An exposed patch that mixes aromatic rings with charged side chains makes two demands on a binder: the rings must be shielded from water, while the charges around them must remain solvated or find partners. The target here, a DUF6922 domain-containing protein from a Rikenellaceae bacterium, presents such a patch to an antibody Fv. All structures and effects on binding described below are computed, not measured.

Target sequence: MQNKNDINLFSDYLFWDVRKGSIDLDTNESYVIQRVLEFGQINDWNQLVSRYGLERIVRVAQKLRTLDPKALSFISCISSTPKITFRCFTSKPSVQTL

Starting design: VH: QVQLQQSGPELVRPGASVKMSCKASGYDFTKYFIHWVKQRPGQALEWIGMILAARDSATLNQKFRGKATLNVDKSSNTAYMQLSSLTSEDSAVYYCARHQNGDDYWGQGTTLTVSS VL: DIQMTQSPASLSASVGETVTITCRASENIDITLTWYQQKQGKSPQLLVYNAAYLAEGVPSRFSGSGSGTQFSLKINSLQPEDFGGYFCQHANFRSITFGGGTKLEVK

Here is the predicted structure of the unmutated complex.
């Protein structure tokens, strides 16, 4: 049995839009990392660092198209990684033609 | 039992602002998002955004940036939405909801009428 | 942004009939689709989540199906209380999108 119950160490509300049991921490890392950075509490952050490590969290966060400004400031500060290295900071908002 | 009680109907003039409330009871207000939804008469629902009381953190639909502002008051278990620069397009029923996959509670709605 | 196209916009049927409402997503959303019922003047009520799971208390005459981009809500043996509005919804990590709705009217 794989240790998939690790998702249960995160706060349930982080995954309000999907069934929590359908989340795979390996293939869905961008989703989990962004949710914890934007809405997680201290316990969620500690679980995130324990699972992925700070370097992996930063690399994933740098590739996110969007990230809440407070979350960006937090990860930039705690990792000593300049905001200009993050896609969400340097990208202009996309023009939507729905 | 979970309840979301919304503030009463509003009649306002174009250009004004309005602030409506959604008082939560029957659960830990800090452990769920509150979503806000707009419905014009006879039209589809539109998602405005969501807010997490624990962090006072909001995410808005791009369409409502500059129009809607979401806040919470944790001491009163109340979520607030302010709408600014009102036009007739803002006349609608506005709902708050506690949406968690498979587990939903909705307020009764607040009717906003913007009339010159 | 993902678009949800719902059809038909309105539907007339008699008590005892079986009806089907469809929703199409502009891109693959797997099973992340929810169905709501909304009676006139009332707030929405959850019927189906994750495409096919009935919410608590929803009668078994309701069923949802589909995955990817095509989804259906089926109501077997319509009851008088089933007439009203129906709409689909998709949520992702940053937003919620609703379908245009279907008004189910008694013939």
């Amino acid at each position: 049995m794989q240790n998939k119950n690790d998702i249960n160490l995160f706060s349930d509300y982080l995954f309000w839009d999907v069934r929590k049991g359908s989340i795979d921490l390996d293939t869905n890392e961008s989703y989990v990392i962004q949710r914890v950075l934007e809405f997680g509490q201290i316990n969620d952050w500690n679980q995130l660092v324990s699972r992925y490590g700070l370097e992996r969290i930063v690399r994933v966060a740098q590739k996110l198209r969007t990230l809440d400004p407070k979350a960006l400031s937090f990860i930039s500060c705690i990792s000593s990684t300049p905001k200009i290295t993050f896609r969400c900071f340097t990208s202009k908002p996309s023009v939507q033609t729905l | 039992q979970v309840q979301l009680q919304q503030s009463g109907p509003e009649l306002v003039r174009p250009g004004a602002s309005v602030k409506m409330s959604c008082k939560a009871s029957g659960y830990d207000f800090t452990k769920y998002f509150i979503h806000w939804v707009k419905q014009r008469p006879g039209q589809a629902l539109e998602w405005i955004g969501m807010i997490l009381a624990a962090r006072d953190s909001a995410t808005l639909n791009q369409k409502f940036r500059g129009k809607a502002t979401l806040n919470v008051d944790k001491s009163s278990n109340t979520a607030y939405m302010q709408l600014s620069s009102l036009t007739s397009e803002d006349s609608a029923v506005y709902y708050c909801a506690r949406h968690q996959n498979g587990d939903d509670y909705w307020g009764q709605g607040t009717t906003l009428t913007v009339s010159s | 942004d993902i678009q949800m196209t719902q059809s038909p916009a309105s539907l007339s049927a008699s008590v005892g009939e079986t009806v089907t409402i469809t929703c199409r997503a502009s891109e693959n959303i797997d099973i992340t689709l929810t169905w709501y019922q909304q009676k006139q003047g009332k707030s929405p009520q959850l019927l189906v989540y994750n495409a096919a799971y009935l919410a608590e208390g929803v009668p078994s005459r309701f069923s949802g199906s589909g995955s990817g981009t095509q989804f259906s809500l089926k109501i077997n043996s319509l009851q008088p209380e089933d007439f009203g509005g129906y709409f689909c919804q998709h949520a992702n990590f940053r937003s919620i999108t609703f379908g245009g709705g279907t008004k189910l009217e008694v013939k």

Heavy- and light-chain residues carry the prefixes H: and L:, target residues carry none, and numbering is sequential along each chain. In the starting design, both chains surround Trp16, a loop residue, while CDR-H1 and CDR-H2 cover the helical residues Tyr13 and Phe39. Asp17, Arg19, Arg35 and Glu38 supply nearby charges. Each mutant is made from, and compared with, the best design so far, termed the baseline.

L:Ala91→Arg replaces a small CDR-L3 side chain that rests against Trp16 and Asp17. Predicted binding is improved, and the mutant becomes the baseline. The arginine touches the same residues, so the contacts alone do not explain the gain. Its longer chain may cover the indole more fully, and its charge may complement Asp17, although no salt bridge appears.

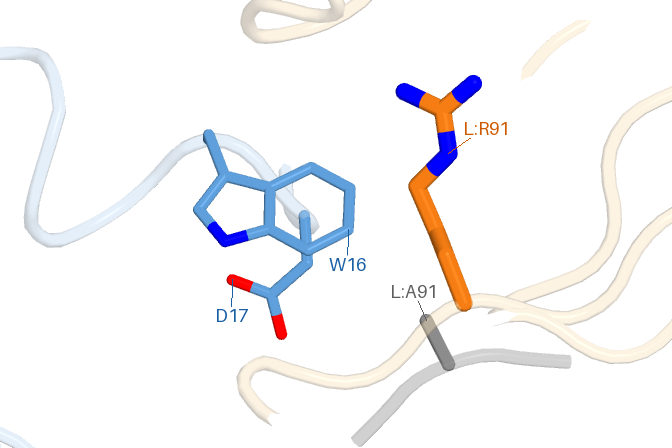
L:Ala91→Arg beside Trp16 and Asp17, with the old side chain in gray, the new one in orange and target residues in blue. Dashes in these pictures mark polar contacts in a single prediction; some don't hold up in repeat predictions, and the text doesn't count them.

In L:Ile31→Asp/L:Tyr53→Ile/L:Arg94→Lys, the original isoleucine has no steady contact, the tyrosine only grazes Arg19 in this baseline, and the arginine pairs with Glu38. The modelled interface improves, and all three substitutions are retained. L:Asp31 forms a salt bridge with Arg19, while L:Lys94 bridges Glu38 and Asp68 and lies against Phe39. L:Ile53 remains marginal. Better charge pairing is the likely reason, though no single substitution can be credited.

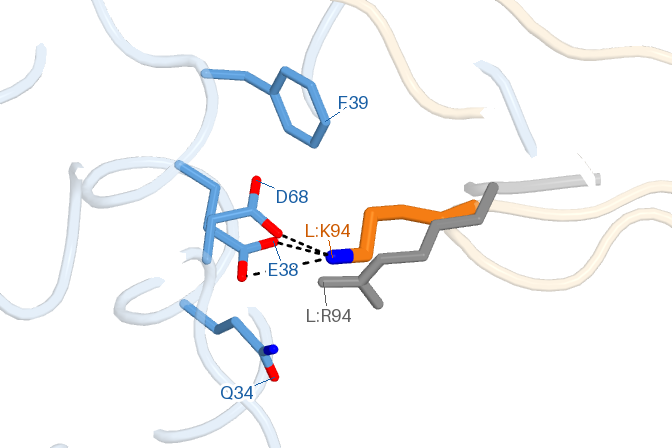
L:Arg94→Lys with Gln34, Glu38, Phe39 and Asp68.

H:Lys31→Ser/L:Asp31→Leu/L:Phe93→Arg alters a lysine that brushes Tyr13, the aspartate paired with Arg19, and a phenylalanine lying against Gln34 and Arg35. This mutant comes out behind in the prediction. The Arg19 salt bridge disappears, and L:Arg93, although it pairs with Glu38, brings a positive charge close to Arg35. The lost pair and the repulsion could both contribute.

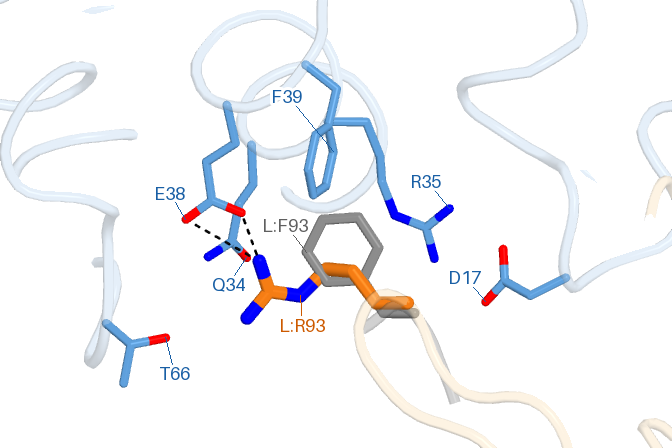
L:Phe93→Arg with Gln34, Arg35, Glu38 and Phe39.

H:Ser57→Tyr/H:Asn101→Asp/L:Ile53→Leu changes a serine at the edge of Glu38 and Phe39, an isoleucine just reaching Arg19, and a CDR-H3 asparagine that touches Val18 and shares a main-chain hydrogen bond with Trp16. Predicted binding is reduced. H:Tyr57 meets Phe39, but H:Phe33 and H:Leu52 lose it. H:Asp101 exchanges the asparagine's contacts for Arg19, which no longer pairs with L:Asp31. The new contacts appear to displace more useful ones.

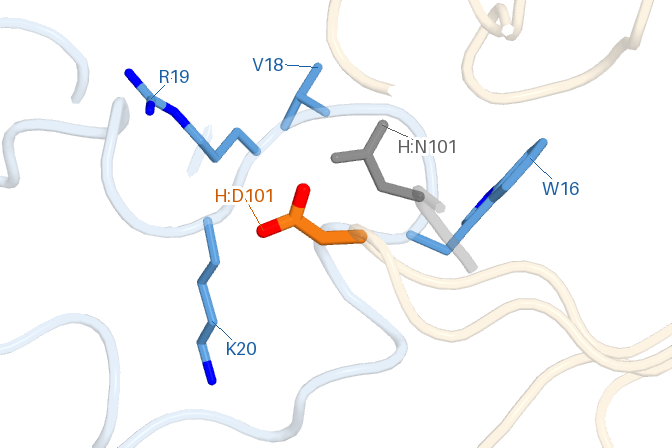
H:Asn101→Asp with Trp16, Val18, Arg19 and Lys20.

H:Phe33→Glu/L:Ile53→Glu/L:Arg91→Lys replaces the CDR-H1 ring spanning Tyr13, Trp16 and Phe39, the isoleucine near Arg19, and the arginine beside Trp16 and Asp17. The result is expected to be a much weaker binder. It cannot be placed reliably on the target, so its contacts are unknown. Burying a carboxylate among aromatic rings is the most plausible cause, though the other substitutions may share in it.

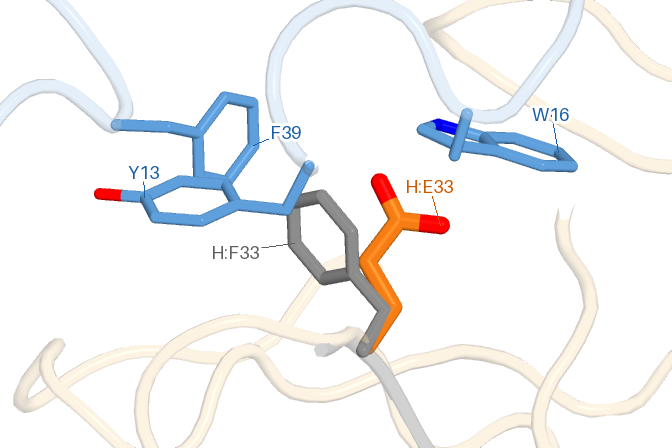
H:Phe33→Glu, laid onto the baseline pose, with Tyr13, Trp16 and Phe39.

H:Thr59→Ile/H:Asn101→Glu/L:Phe93→Trp combines a change at a threonine skirting Phe39 with changes at the asparagine on Trp16 and Val18 and the phenylalanine by Gln34 and Arg35. Predicted binding is essentially unchanged, and the baseline stands. H:Ile59 reaches Phe39, and L:Trp93 spreads over Leu14, Trp16, Arg35 and Phe39. H:Glu101 gives up the Trp16 hydrogen bond, touching Arg19 and bonding to the Lys20 backbone instead. Gains and losses may cancel.

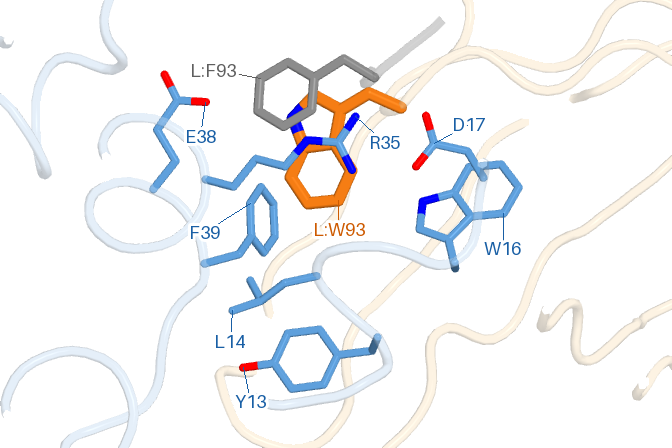
L:Phe93→Trp with Leu14, Trp16, Arg35 and Phe39.

In H:Arg55→Tyr/L:Asn92→Arg/L:Ile96→Pro, the original arginine touches Phe39 and bonds to the backbone of Glu38 and Gly40, the asparagine grazes Asp17, and the isoleucine contacts Trp16. The modelled interface deteriorates sharply. H:Tyr55 touches only Gln41, and L:Pro96, H:His35 and H:Met50 all lose Trp16. A new backbone hydrogen bond between L:Arg92 and Arg35 probably cannot offset the opening of the tryptophan pocket and the loss of the arginine's bonds.

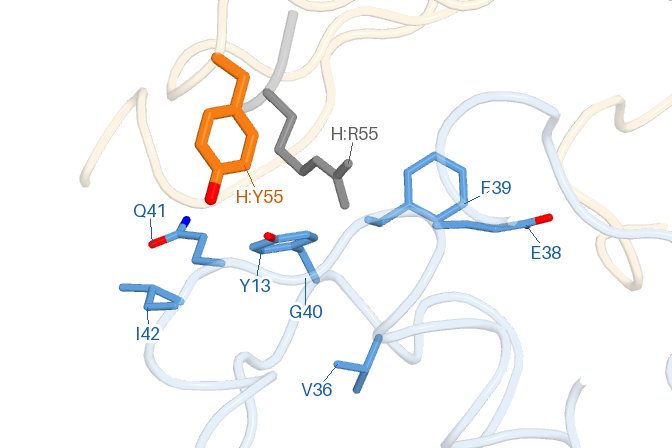
H:Arg55→Tyr with Glu38, Phe39, Gly40 and Gln41.

L:Ala52→Asp places a charge at a CDR-L2 position with no steady target contact. The prediction hardly moves, and the alanine stays. Neighbouring L:Ile53 now leans on Arg19, but the aspartate itself finds no partner and presumably remains solvated.

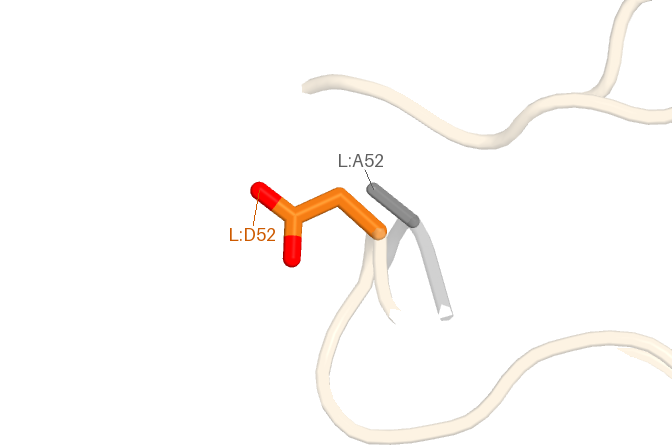
L:Ala52→Asp, with no target residue near enough to be drawn.

H:Arg55→Lys/H:Ser57→Lys/H:His99→Leu involves the arginine bonded to the Glu38 and Gly40 backbone, the serine bordering Glu38 and Phe39, and a CDR-H3 histidine against Trp16. This mutant is expected to be a stronger binder and becomes the baseline. H:Lys55 keeps the Gly40 bond, while H:Lys57 takes over the Glu38 bond and pairs with Asp68; both lie along Phe39. H:Leu99 gives Trp16 a nonpolar neighbour, and L:Phe93 gains contact with Leu14, Trp16 and Asp17. Lysine plausibly suits this edge because its methylenes cover the ring while its amine reaches oxygen atoms, but the three contributions cannot be separated.

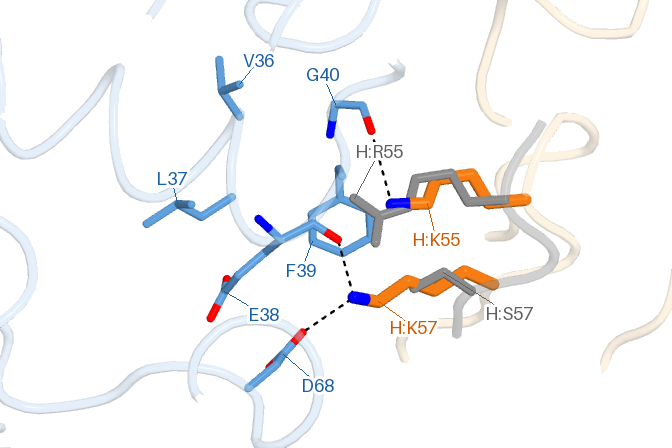
H:Arg55→Lys/H:Ser57→Lys with Glu38, Phe39, Gly40 and Asp68.

H:Lys31→Glu reverses the charge of a residue that only brushes Tyr13. The mutant comes out level in the prediction and is not kept. The glutamate forms a hydrogen bond to Gln41, but an exposed bond of this kind probably does little more than replace one to water.

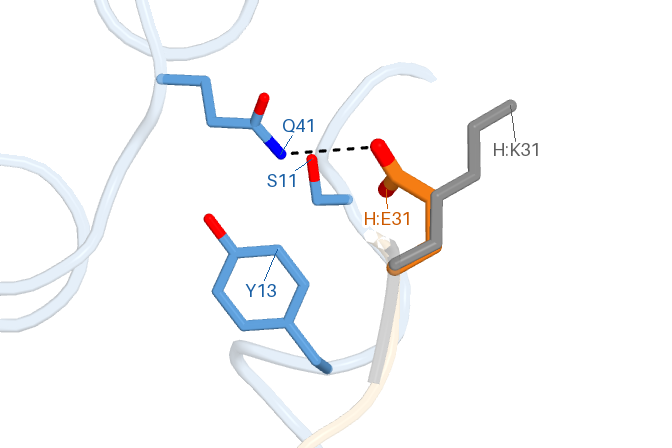
H:Lys31→Glu with Ser11, Tyr13 and Gln41.

H:Asp28→Thr/H:Ala54→Val/L:Asn92→Ser changes an aspartate without steady contact, an alanine just reaching Gln41 and the asparagine bordering Asp17. The modelled interface is no better and no worse, so the baseline remains. H:Val54 settles against Gln41, H:Thr28 finds no partner, and L:Ser92 skims Trp16 and Asp17. These positions seem too peripheral for modest changes to matter.

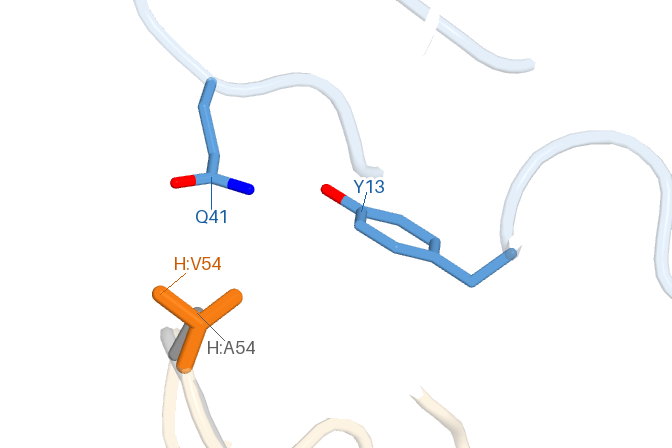
H:Ala54→Val with Tyr13 and Gln41.

H:Asn101→Arg/L:Arg91→Leu/L:Phe93→Tyr replaces three residues that all engage Trp16, with the asparagine also holding Val18, the arginine Asp17, and the phenylalanine a stretch from Leu14 to Phe39. Predicted binding is greatly reduced. H:Arg101 retains the main-chain bond to Trp16, but neither L:Leu91 nor L:Tyr93 contacts that residue. The tyrosine loses Leu14 as well and bonds to Glu38. Uncovering the tryptophan is the likely cost, perhaps compounded by removing the positive charge near Asp17.

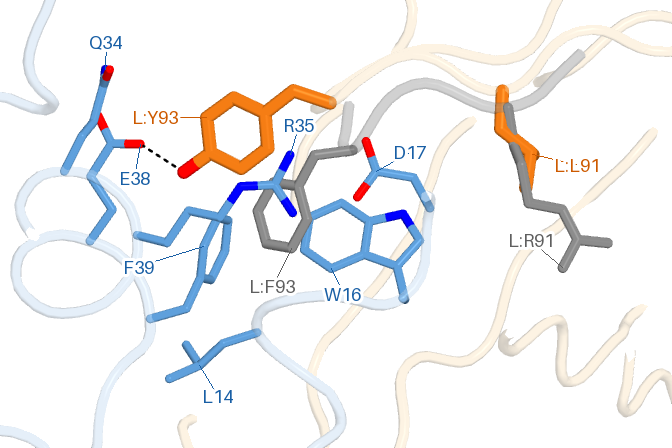
L:Arg91→Leu/L:Phe93→Tyr with Leu14, Trp16, Asp17, Glu38 and Phe39.

In H:Tyr32→Asp/H:Thr59→Ile/L:Ile53→Val, the original residues make only glancing contact with Tyr13, Phe39 and Arg19, respectively. The modelled interface deteriorates. H:Ile59 adds contact with Phe39 and Thr97 while the other positions remain marginal, so the contacts do not account for the result. H:Tyr32 may help to shape CDR-H1, but this is untested.

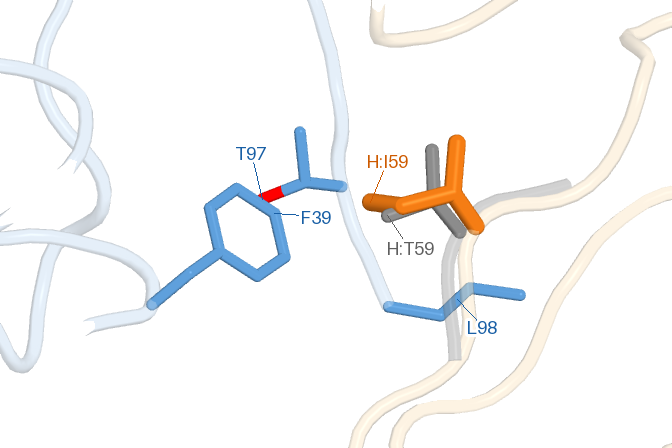
H:Thr59→Ile with Phe39, Thr97 and Leu98.

L:Asn92→Ser, now made alone, shortens the side chain bordering Asp17. Predicted binding is unchanged, and the asparagine is kept. The serine again only skims Trp16 and Asp17, suggesting that either small polar residue serves here.

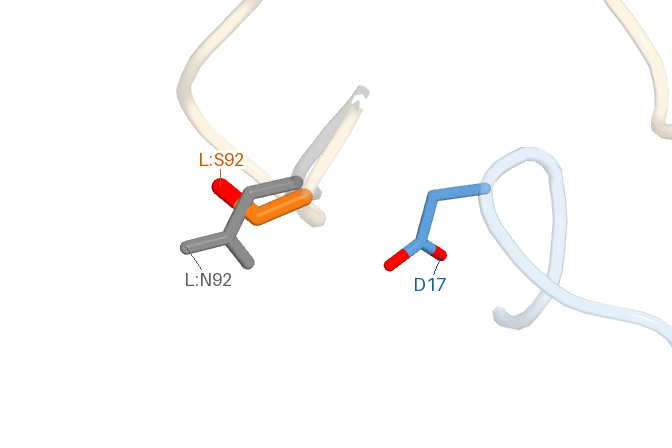
L:Asn92→Ser beside Asp17.

H:Leu52→Phe/L:Phe93→Leu/L:Ser95→Ala alters a leucine against Tyr13 and Phe39, the broadly engaged CDR-L3 phenylalanine, and a serine at the fringe of Trp16. The mutant comes out far behind in the prediction. H:Phe52 keeps the leucine's partners, but L:Leu93 loses Leu14 and Trp16, L:Ala95 has no steady contact, and L:Lys94 parts from Glu38 and Phe39. This pattern suggests a general loosening of CDR-L3.

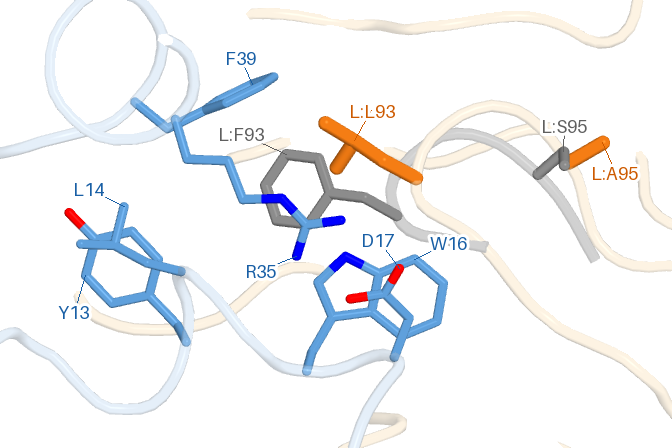
L:Phe93→Leu/L:Ser95→Ala with Leu14, Trp16, Arg35 and Phe39.

H:Lys31→Ser/H:Asn101→Gln/L:Arg91→Phe changes the lysine near Tyr13, the asparagine bonded to Trp16 and Val18, and the arginine against Trp16 and Asp17. A much weaker binder is expected. L:Phe91 keeps the arginine's partners, but H:Gln101 loses the asparagine's hydrogen bonds, H:His35 and H:Leu99 lose Trp16, and H:Lys57 releases the Glu38 backbone. A rigid ring may push the tryptophan from its seat, although the glutamine could also be responsible.

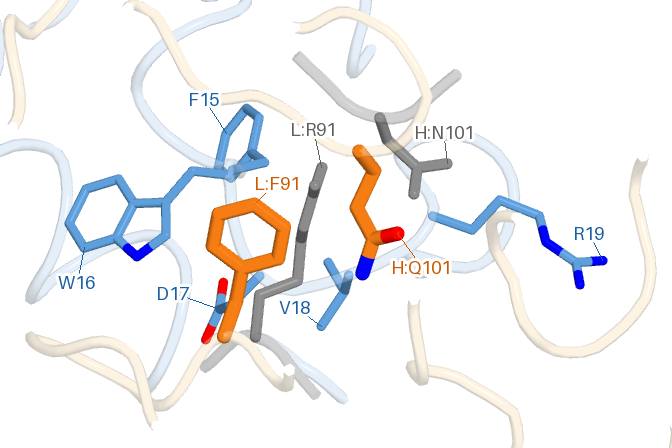
H:Asn101→Gln/L:Arg91→Phe with Trp16, Asp17, Val18 and Arg19.

L:Phe93→Gly removes the side chain that contacts Leu14, Trp16, Asp17, Arg35 and Phe39. Predicted binding is reduced. The glycine retains only a backbone hydrogen bond to Asp17, and L:Lys94 loses Phe39. Since this substitution is made alone, it shows that the phenylalanine matters to the prediction, probably by burying surface and steadying the loop.

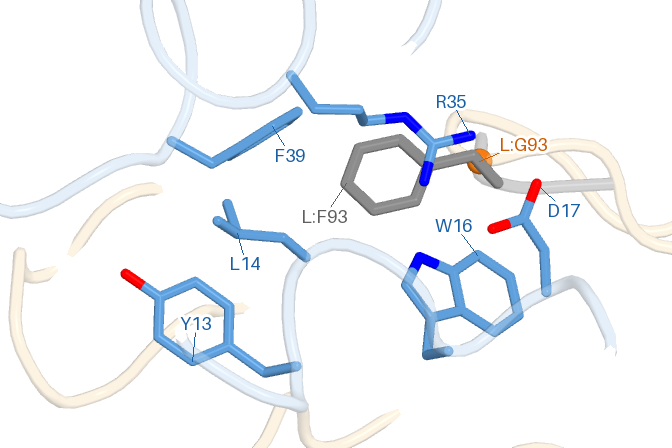
L:Phe93→Gly with Leu14, Trp16, Asp17, Arg35 and Phe39.

The best design overall therefore combines H:Arg55→Lys/H:Ser57→Lys/H:His99→Leu with L:Ile31→Asp/L:Tyr53→Ile/L:Ala91→Arg/L:Arg94→Lys. Its interface is modelled with confidence, and it is expected to be a much stronger binder than the starting design.

Final design: VH: QVQLQQSGPELVRPGASVKMSCKASGYDFTKYFIHWVKQRPGQALEWIGMILAAKDKATLNQKFRGKATLNVDKSSNTAYMQLSSLTSEDSAVYYCARLQNGDDYWGQGTTLTVSS VL: DIQMTQSPASLSASVGETVTITCRASENIDDTLTWYQQKQGKSPQLLVYNAAILAEGVPSRFSGSGSGTQFSLKINSLQPEDFGGYFCQHRNFKSITFGGGTKLEVK

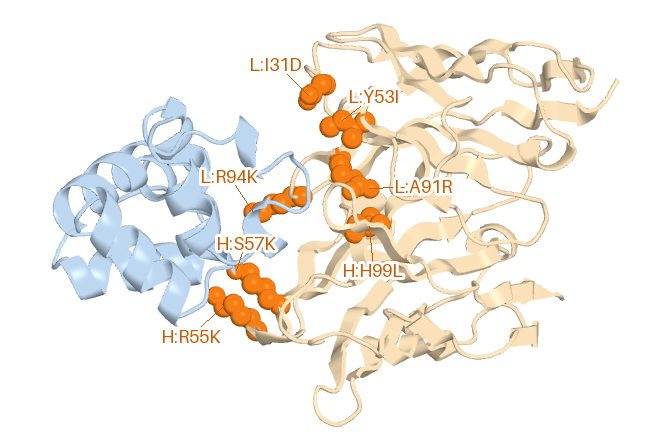
The final complex, with the target in pale blue, the binder in pale orange and side chains that differ from the start as orange spheres.

The predictions favor a binder that encloses Trp16 and pairs the charges around it. The enclosure is largely nonpolar or aromatic, formed by H:Phe33, H:His35, H:Met50, H:Leu99, L:Phe93 and L:Ile96, with H:Phe33 and H:Leu52 also covering Tyr13 and Phe39. Light-chain position 91 prefers arginine to alanine beside Asp17. Position 93 is best served by phenylalanine, with tryptophan tolerated in one combination. In CDR-H3, H:Gln100 and H:Asn101 provide hydrogen bonds to the target backbone. At the rim, the favored arrangement places an acid at L:Asp31 for Arg19, and long cationic side chains at H:Lys55, H:Lys57 and L:Lys94 for Glu38, Asp68 and the backbone flanking Phe39, although these were introduced only in groups.

The predictions disfavor stripping the ring from L:Phe93 and, with the caution due to combined substitutions, placing a carboxylate among the aromatic residues, adding positive charge beside Arg35, breaking the Arg19 salt bridge or loosening the hold on Trp16. Isolated new contacts at the periphery, such as those to Gln41, bring no predicted benefit.